Tuning a helical minibinder against a DUF47 family protein

An exposed isoleucine, set among lysines on a helix of a DUF47 family protein from Methanomicrobia, marked the site addressed by this 63-residue minibinder. All structures and effects described here were predicted by computation and judged at the interface, and none was measured.

Target sequence: MREEKKEKKVSEIFLKTVNSFYKESATIFKECDEILDNYKKGKDITDDLNAFKLRRPSIFALIDGIFHKEVDLEDKLDRAGIEEEKREKMREFKNRFAGLSDEIDLFVLAELGIGI

Starting binder: MSSSKEIEKFLKKAIEAAKKSNEEGRDFIIMYLSFLKEDPSLSDKNKERIDDVIDYVIENFLQ

Backbone model:
């Protein structure tokens, strides 16, 4: 009973986050295009990633899942009944922004290891 | 992060962050911990500790 209630709450938060990612996808893609362009120019993107995380904390966690937690993400998507249209948007994001994958991983570890 | 002490320190930070955060910050914490607990390198004990923190945040800060 307690574990079922917790699982439902986690799924609700996950569903809300996926829906927000999809709804805001045009803006998210544009922001990440700019970040990737700066990265390709050799610029430090730490401030850009931090600003993105502060604007969209749970979506930033979802993006980490998209790049680094693929099996677990698919299981969560299946359990939440996420439509194929939204999954396609996530795959588009992963393919387009693969160049940011390592920087996002290092940034998340630094944030959690240092605090914020 | 090879020790239980490092996990415990991290989870204490997550609890304190949840107390100071708004709804979006708490959603971040829950989302991230729900991915982290599936890391196959974690012991069953540490997965349980992560689950306990998720429970705590849900029960104390979500409606």
């Amino acid at each position: 009973m307690r574990e079922e209630k917790k699982e439902k709450k986690v799924s609700e938060i996950f569903l809300k986050t996926v829906n927000s990612f999809y709804k805001e996808s045009a803006t998210i893609f544009k922001e990440c295009d700019e970040i990737l362009d700066n990265y390709k120019k050799g610029k430090d993107i730490t401030d850009d990633l931090n600003a993105f995380k502060l604007r969209r904390p749970s979506i930033f966690a979802l993006i980490d899942g998209i790049f680094h937690k693929e099996v677990d993400l698919e299981d969560k998507l299946d359990r939440a009944g996420i439509e194929e249209e939204k999954r396609e948007k996530m795959r588009e994001f992963k393919n387009r922004f693969a160049g940011l994958s390592d920087e996002i991983d290092l940034f998340v570890l630094a944030e959690l290891g240092i605090g914020i | 992060m090879s020790s239980s002490k490092e996990i415990e320190k991290f989870l204490k930070k997550a609890i304190e962050a949840a107390k100071k955060s708004n709804e979006e910050g708490r959603d971040f914490i829950i989302m991230y911990l729900s991915f982290l607990k599936e890391d196959p390198s974690l012991s069953d004990k540490n997965k349980e500790r992560i689950d306990d923190v998720i429970d705590y945040v849900i029960e104390n800060f979500l409606q």

That isoleucine was the target's Ile13, which lay against Asp27, Ile30 and Met31 of the binder's second helix. Further along that helix, Phe35 rested among the target's Gly65, Lys69, Asp72, Leu73 and Lys76. The binder's third helix presented acidic side chains to the target's Arg2 and Lys6, while its first helix touched the target's Leu112 through Phe10. Each candidate was made by mutating the current lead, the best binder so far, and was compared with it.

Per the model, Glu24→Ile with Leu62→Phe impaired recognition of the target. On the second helix, Ile24 lay against the target's Pro57 just as the glutamate had. In the binder's tail, Phe62 leaned on the target's Lys9, whereas the leucine had only grazed Ile13. The binder's Phe35 lost contact with the target's Asp72. The extra hydrophobicity apparently bought little, and the starting design remained the current lead.

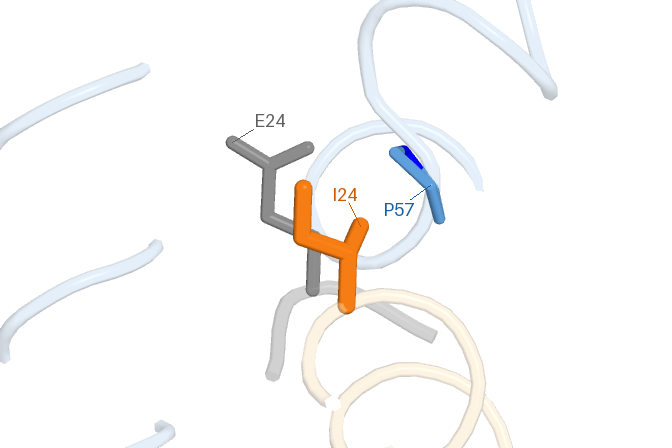
Glu24→Ile beside the target's Pro57, with the old side chain in gray, the new one in orange and the target in blue. These views use one predicted model apiece and draw its polar contacts as dashes; the text goes by what most predictions agree on, which may be fewer bonds.

For the Phe10→Lys and Glu23→Gln variant, the predicted strength of binding shrank. Phe10 had covered the target's Leu112, but the lysine merely brushed Leu109 and Leu112. On the second helix, neutral Gln23 gave up the glutamate's salt bridge to the target's Lys16. Either loss could have been responsible, and the pair was dropped.

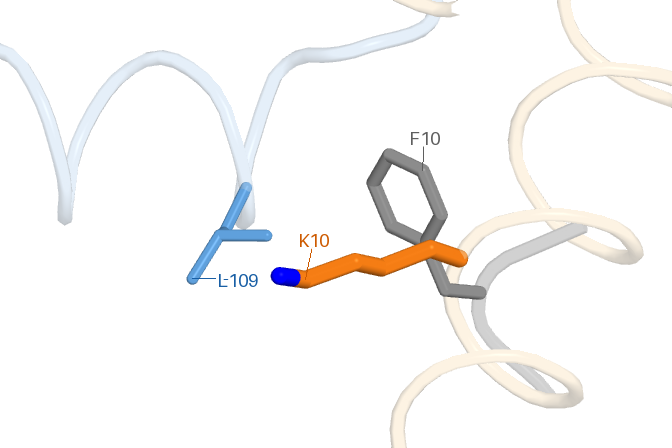
Phe10→Lys near the target's Leu109, with the old binder superimposed on the new pose.

The variant with Met31→Gln and Asp51→Leu was predicted to bind far worse. Met31 had occupied a largely nonpolar patch formed by the target's Ile13, Phe14, Thr17 and Leu62, and Asp51 on the third helix had paired with the target's Lys6. The candidate could not be placed reliably, so its new contacts were unknown. A polar amide facing that patch and a leucine facing a charge were both plausible mismatches. Neither was kept.

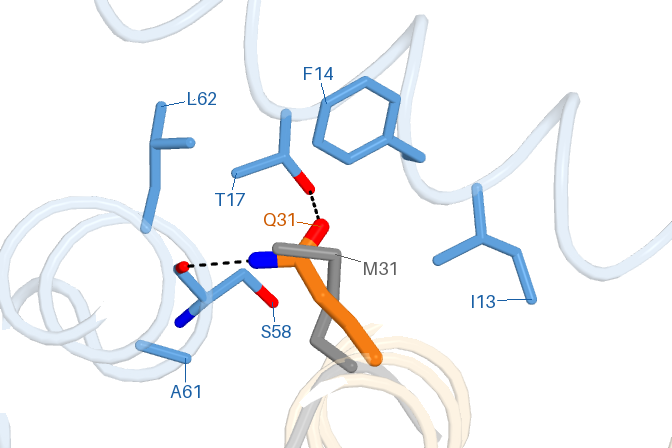
Met31→Gln with the target's Ile13, Phe14, Thr17, Ser58, Ala61 and Leu62.

For the Ser2→Ile variant, the computed affinity improved. Neither residue, in the binder's N-terminal loop, made steady contact with the target. Elsewhere, the binder's Met31 reached the target's Ser58, and its Glu59 hydrogen bonded to the backbone of the target's Met1. The contacts offered no direct explanation, though a small shift in pose was possible. This candidate became the current lead.

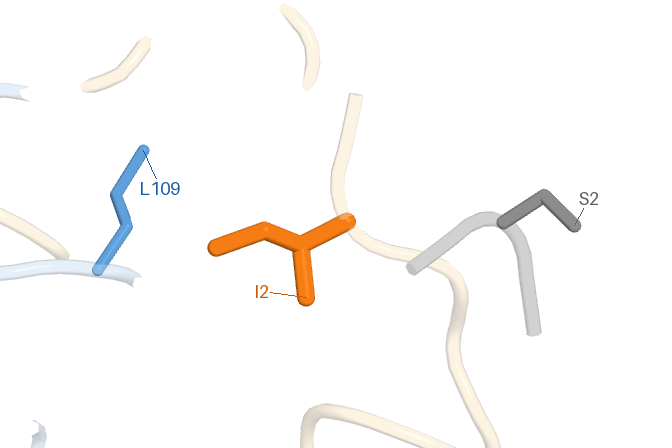
Ser2→Ile and the target's Leu109, with the old binder superimposed on the new pose.

As a result of Tyr32→Lys, predicted affinity was lost. The tyrosine, midway along the second helix, had lain against the target's Val108 and Leu112, whereas the lysine formed a salt bridge with the target's Asp64. Neighboring contacts shifted too, and the binder's Ser34 lost its backbone hydrogen bond to the target's Lys76. In this setting, an ion pair seemingly did not repay the lost aromatic packing, and Tyr32 stayed.

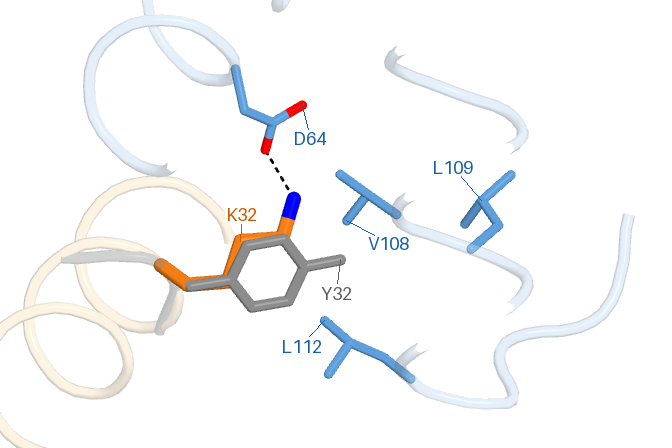
Tyr32→Lys among the target's Asp64, Val108, Leu109 and Leu112.

In the model, Glu24→Asp with Asp55→Glu enhanced recognition. Asp24 preserved what Glu24 did in the current lead, touching the target's Pro57 and hydrogen bonding to the side chain and backbone of Ser58. On the third helix, the longer Glu55 moved its salt bridge from the target's Lys6 to Arg2. Both charges were conserved, which suggested a benefit from better reach, although the contributions could not be separated. Both mutations entered the current lead.

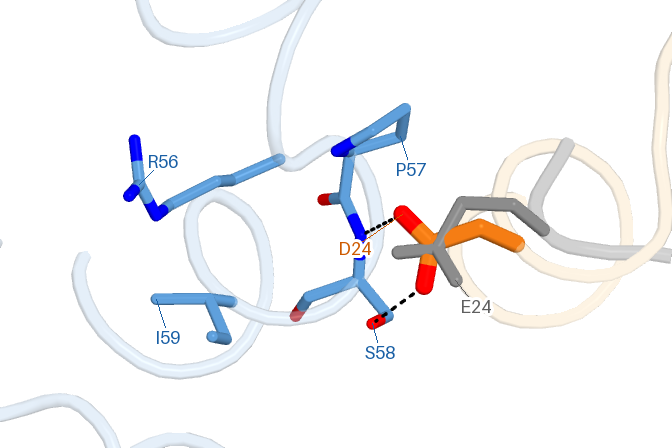
Glu24→Asp beside the target's Arg56, Pro57, Ser58 and Ile59.

For the Asp27→Glu and Ile30→Val variant, the modelled strength of binding fell sharply. Both second-helix positions still touched the target's Ile13, and Glu27 retained the salt bridge to the target's Lys16. However, the binder's Glu23 lost its own bridge to that lysine, and Asp24 lost its hydrogen bond to the backbone of the target's Ser58. The longer acid may have disturbed its neighbors, while valine offered less surface for packing. The current lead was unchanged.

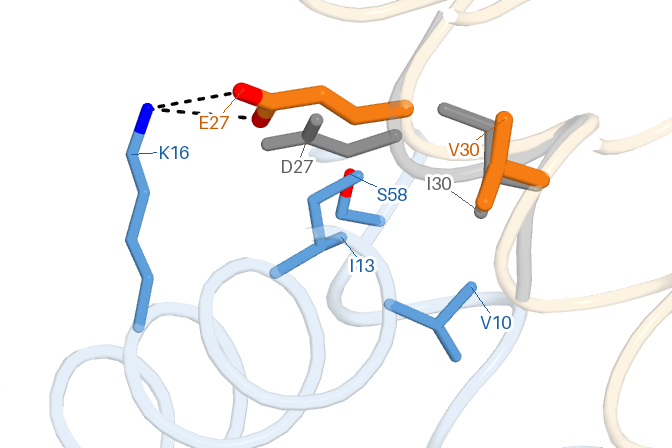
Asp27→Glu and Ile30→Val with the target's Val10, Ile13, Lys16 and Ser58.

The variant combining Phe10→Tyr and Asp27→Glu was expected to bind much more weakly. Tyr10 no longer held the target's Leu112. Glu27 again kept the aspartate's contacts, and again the binder's Glu23 parted from the target's Lys16, while Asp24 released the target's Ser58. The recurring pattern hinted that one extra methylene at position 27 could upset the surrounding polar network. The pair was set aside.

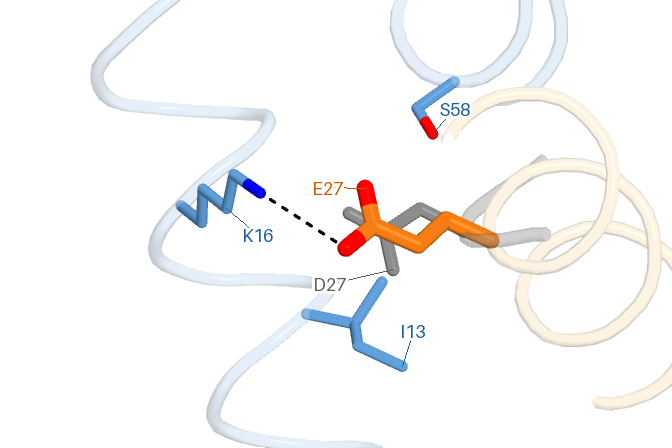
Asp27→Glu with the target's Ile13, Lys16 and Ser58.

For the Ala17→Val variant, the predicted affinity declined. This first-helix alanine had made no steady target contact, and valine only skimmed the target's Leu112. The binder's Phe10 gained contact with the target's Ile114, but its Asp24 and Met31 both lost contacts with the target's Ser58. The branched side chain may have nudged the helices out of position, and alanine was retained.

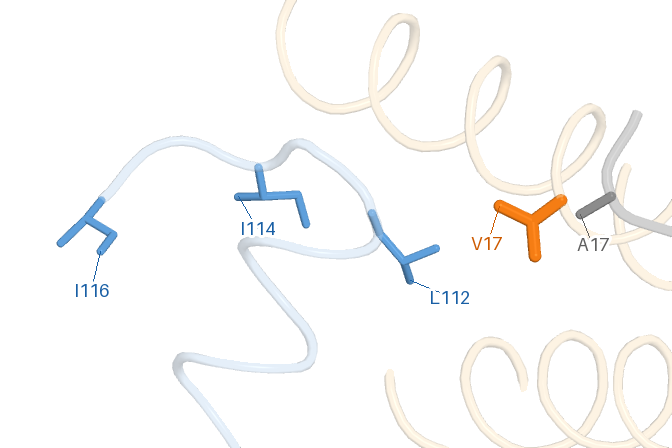
Ala17→Val near the target's Leu112, Ile114 and Ile116.

With Asp27→Glu and Tyr32→Lys together, much of the computed affinity was lost. Lys32 exchanged the target's Val108 and Leu112 for Ala61 and a salt bridge with Asp64. Glu27 held its partners, but the binder's Glu23 and Asp24 once more lost their polar links to the target. The drop exceeded that of Tyr32→Lys alone in an earlier lead, further implicating Glu27. Neither mutation was carried forward.

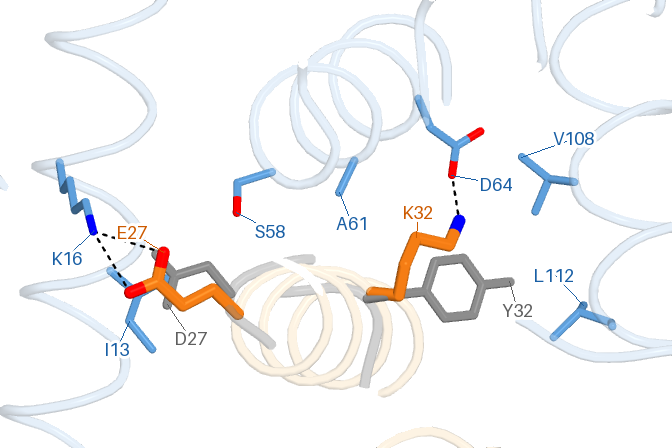
Tyr32→Lys and Asp27→Glu with the target's Ile13, Lys16, Ser58, Ala61, Asp64, Val108 and Leu112.

According to the model, Gly25→Phe with Ile54→Gln left recognition essentially intact. On the second helix, Phe25 settled against the target's Pro57 and Ile116, where glycine had scarcely reached Pro57. On the third, Gln54 loosened the isoleucine's contact with the target's Lys6, and the binder's Glu55 traded its bridge to the target's Arg2 for contacts with Met1. Gains and losses may have cancelled, and the current lead stood.

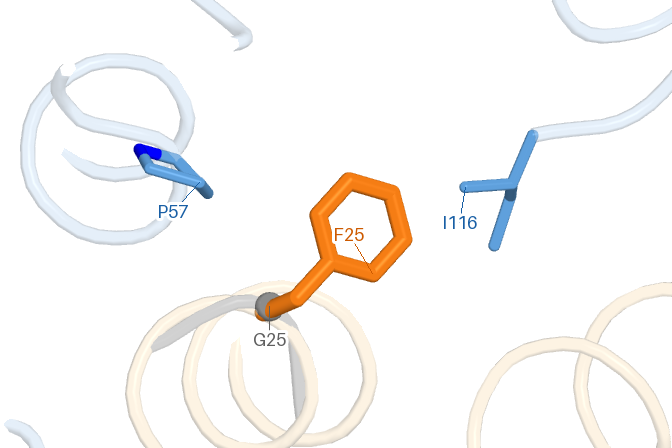
Gly25→Phe beside the target's Pro57 and Ile116.

For the Asp27→Gln and Ser34→Asn variant, the predicted strength of binding dropped steeply. Gln27 still touched the target's Ile13 but, being uncharged, could not form the salt bridge with Lys16. Two turns along the helix, Asn34 pressed on the target's Val10 and Lys76, which serine had only brushed. Lost charge pairing was a likely cause, though crowding by asparagine could not be excluded. Both were discarded.

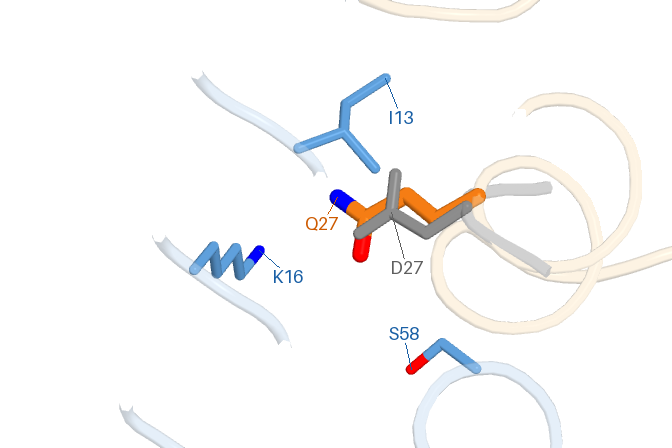
Asp27→Gln with the target's Ile13, Lys16 and Ser58.

The variant bearing Ile30→Lys and Ser34→Asn bound far worse in the model. It yielded no dependable pose from which to read contacts. Ile30 had lain against the target's Ile13, so lysine would bring a positive charge to a hydrophobic contact on an already basic helix. Asparagine again enlarged a small residue close to the target's Val10, Phe14 and Lys76. The current lead kept Ile30 and Ser34.

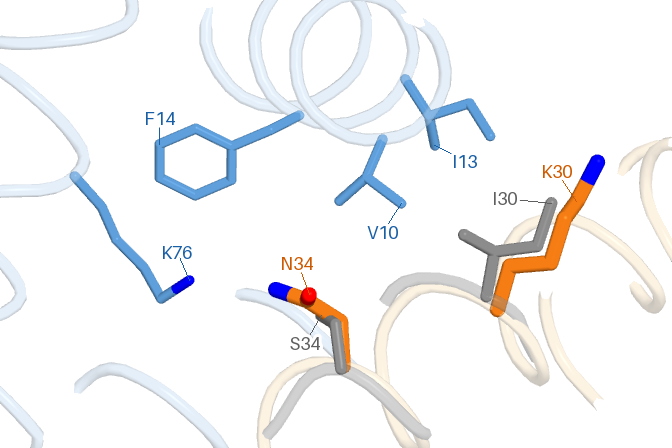
Ser34→Asn and Ile30→Lys with the target's Val10, Ile13, Phe14 and Lys76.

For the Phe28→Gly and Met31→Leu variant, the modelled affinity rose. Second-helix Phe28 had rested on the target's Pro57 and Ala61, which glycine hardly touched. Leu31 kept the target's Ile13, Phe14 and Thr17 while giving up methionine's reach to Ser58, Ala61 and Leu62. Fewer contacts did not readily explain a gain, although less bulk might have let the helix seat more comfortably. The pair was adopted together into the current lead.

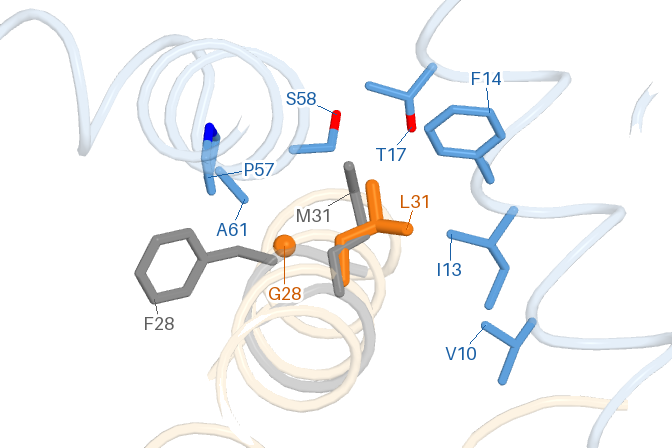
Met31→Leu and Phe28→Gly with the target's Val10, Ile13, Phe14, Thr17, Pro57, Ser58 and Ala61.

As a result of Phe10→Tyr and Tyr32→Lys, predicted affinity was neither appreciably gained nor lost. This time Tyr10 maintained contact with the target's Leu112. Lys32 again bridged to the target's Asp64, while the binder's Phe35 shifted toward the target's Phe14 and Val71. Tyr32 in this lead lay against Val108 but no longer Leu112, so replacing it perhaps cost less than before. The mutations were not retained.

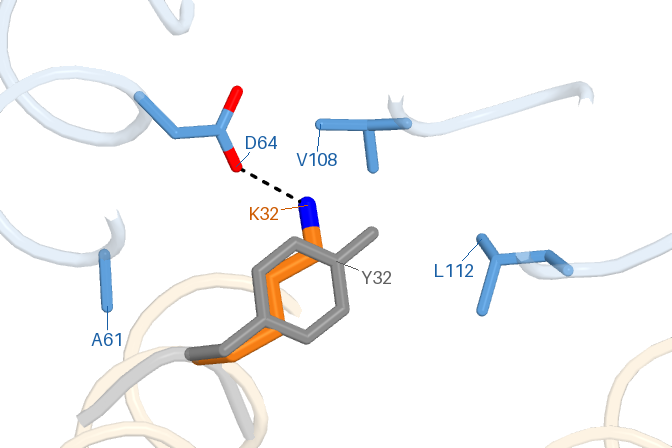
Tyr32→Lys among the target's Ala61, Asp64, Val108 and Leu112.

Per the model, Glu48→Gln with Asp51→Ser left recognition about the same. On the third helix, position 48 made no steady target contact in either form. Ser51 replaced the salt bridge to the target's Lys6 with a hydrogen bond, but also removed a negative charge from beside the target's Glu3. These effects plausibly balanced, and the current lead was kept.

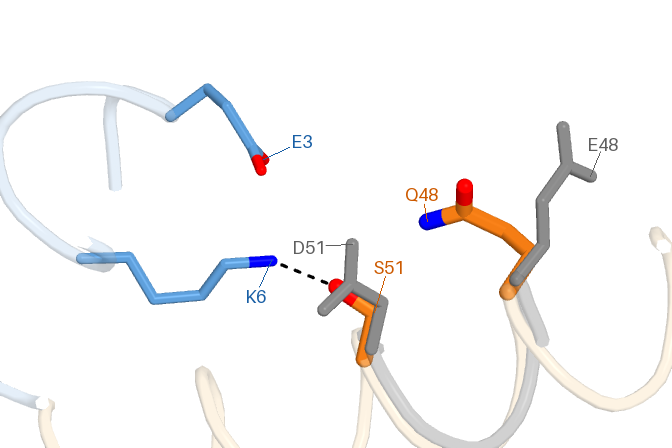
Asp51→Ser and Glu48→Gln with the target's Glu3 and Lys6.

The best design therefore carried Ser2→Ile, Glu24→Asp, Phe28→Gly, Met31→Leu and Asp55→Glu. It was predicted to bind far better than the starting design, with a confidently modelled interface in which its Ile2 now touched the target's Ile114.

Final binder: MISSKEIEKFLKKAIEAAKKSNEDGRDGIILYLSFLKEDPSLSDKNKERIDDVIEYVIENFLQ

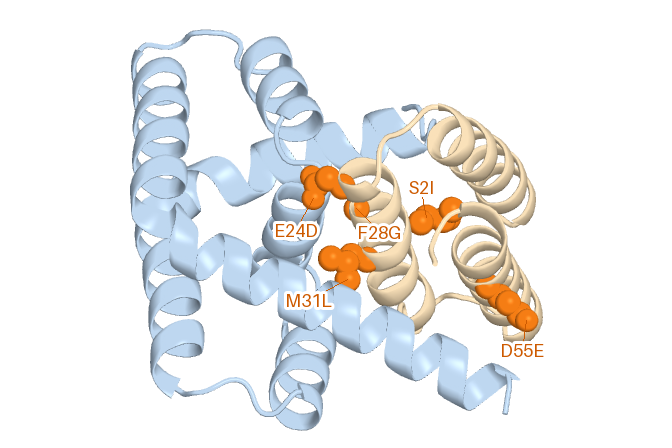
The final complex, with the target in pale blue, the binder in pale orange and side chains that differ from the start as orange spheres.

Overall, the predictions favored a hydrophobic center with a precisely fitted acidic rim. The target's Ile13, Phe14 and Thr17 were best covered by the binder's Ile30 and Leu31, the latter paired with Gly28. Aromatics served at the flanks, with Phe10 on the target's Leu112, Tyr32 on Val108 and the unvaried Phe35 near Leu73. The target's Lys16 and Ser58 suited the binder's Glu23, Asp27 and Asp24, and the target's Arg2 suited Glu55, while position 51 tolerated a neutral hydrogen-bonding partner for the target's Lys6. The clearest warning concerned the binder's Asp27, since every candidate that replaced it fared far worse, although always with a second mutation. The predictions also argued against valine at binder position 17 and, with the same caveat about paired changes, against lysine at 10 or 30, glutamine at 31 and asparagine at 34.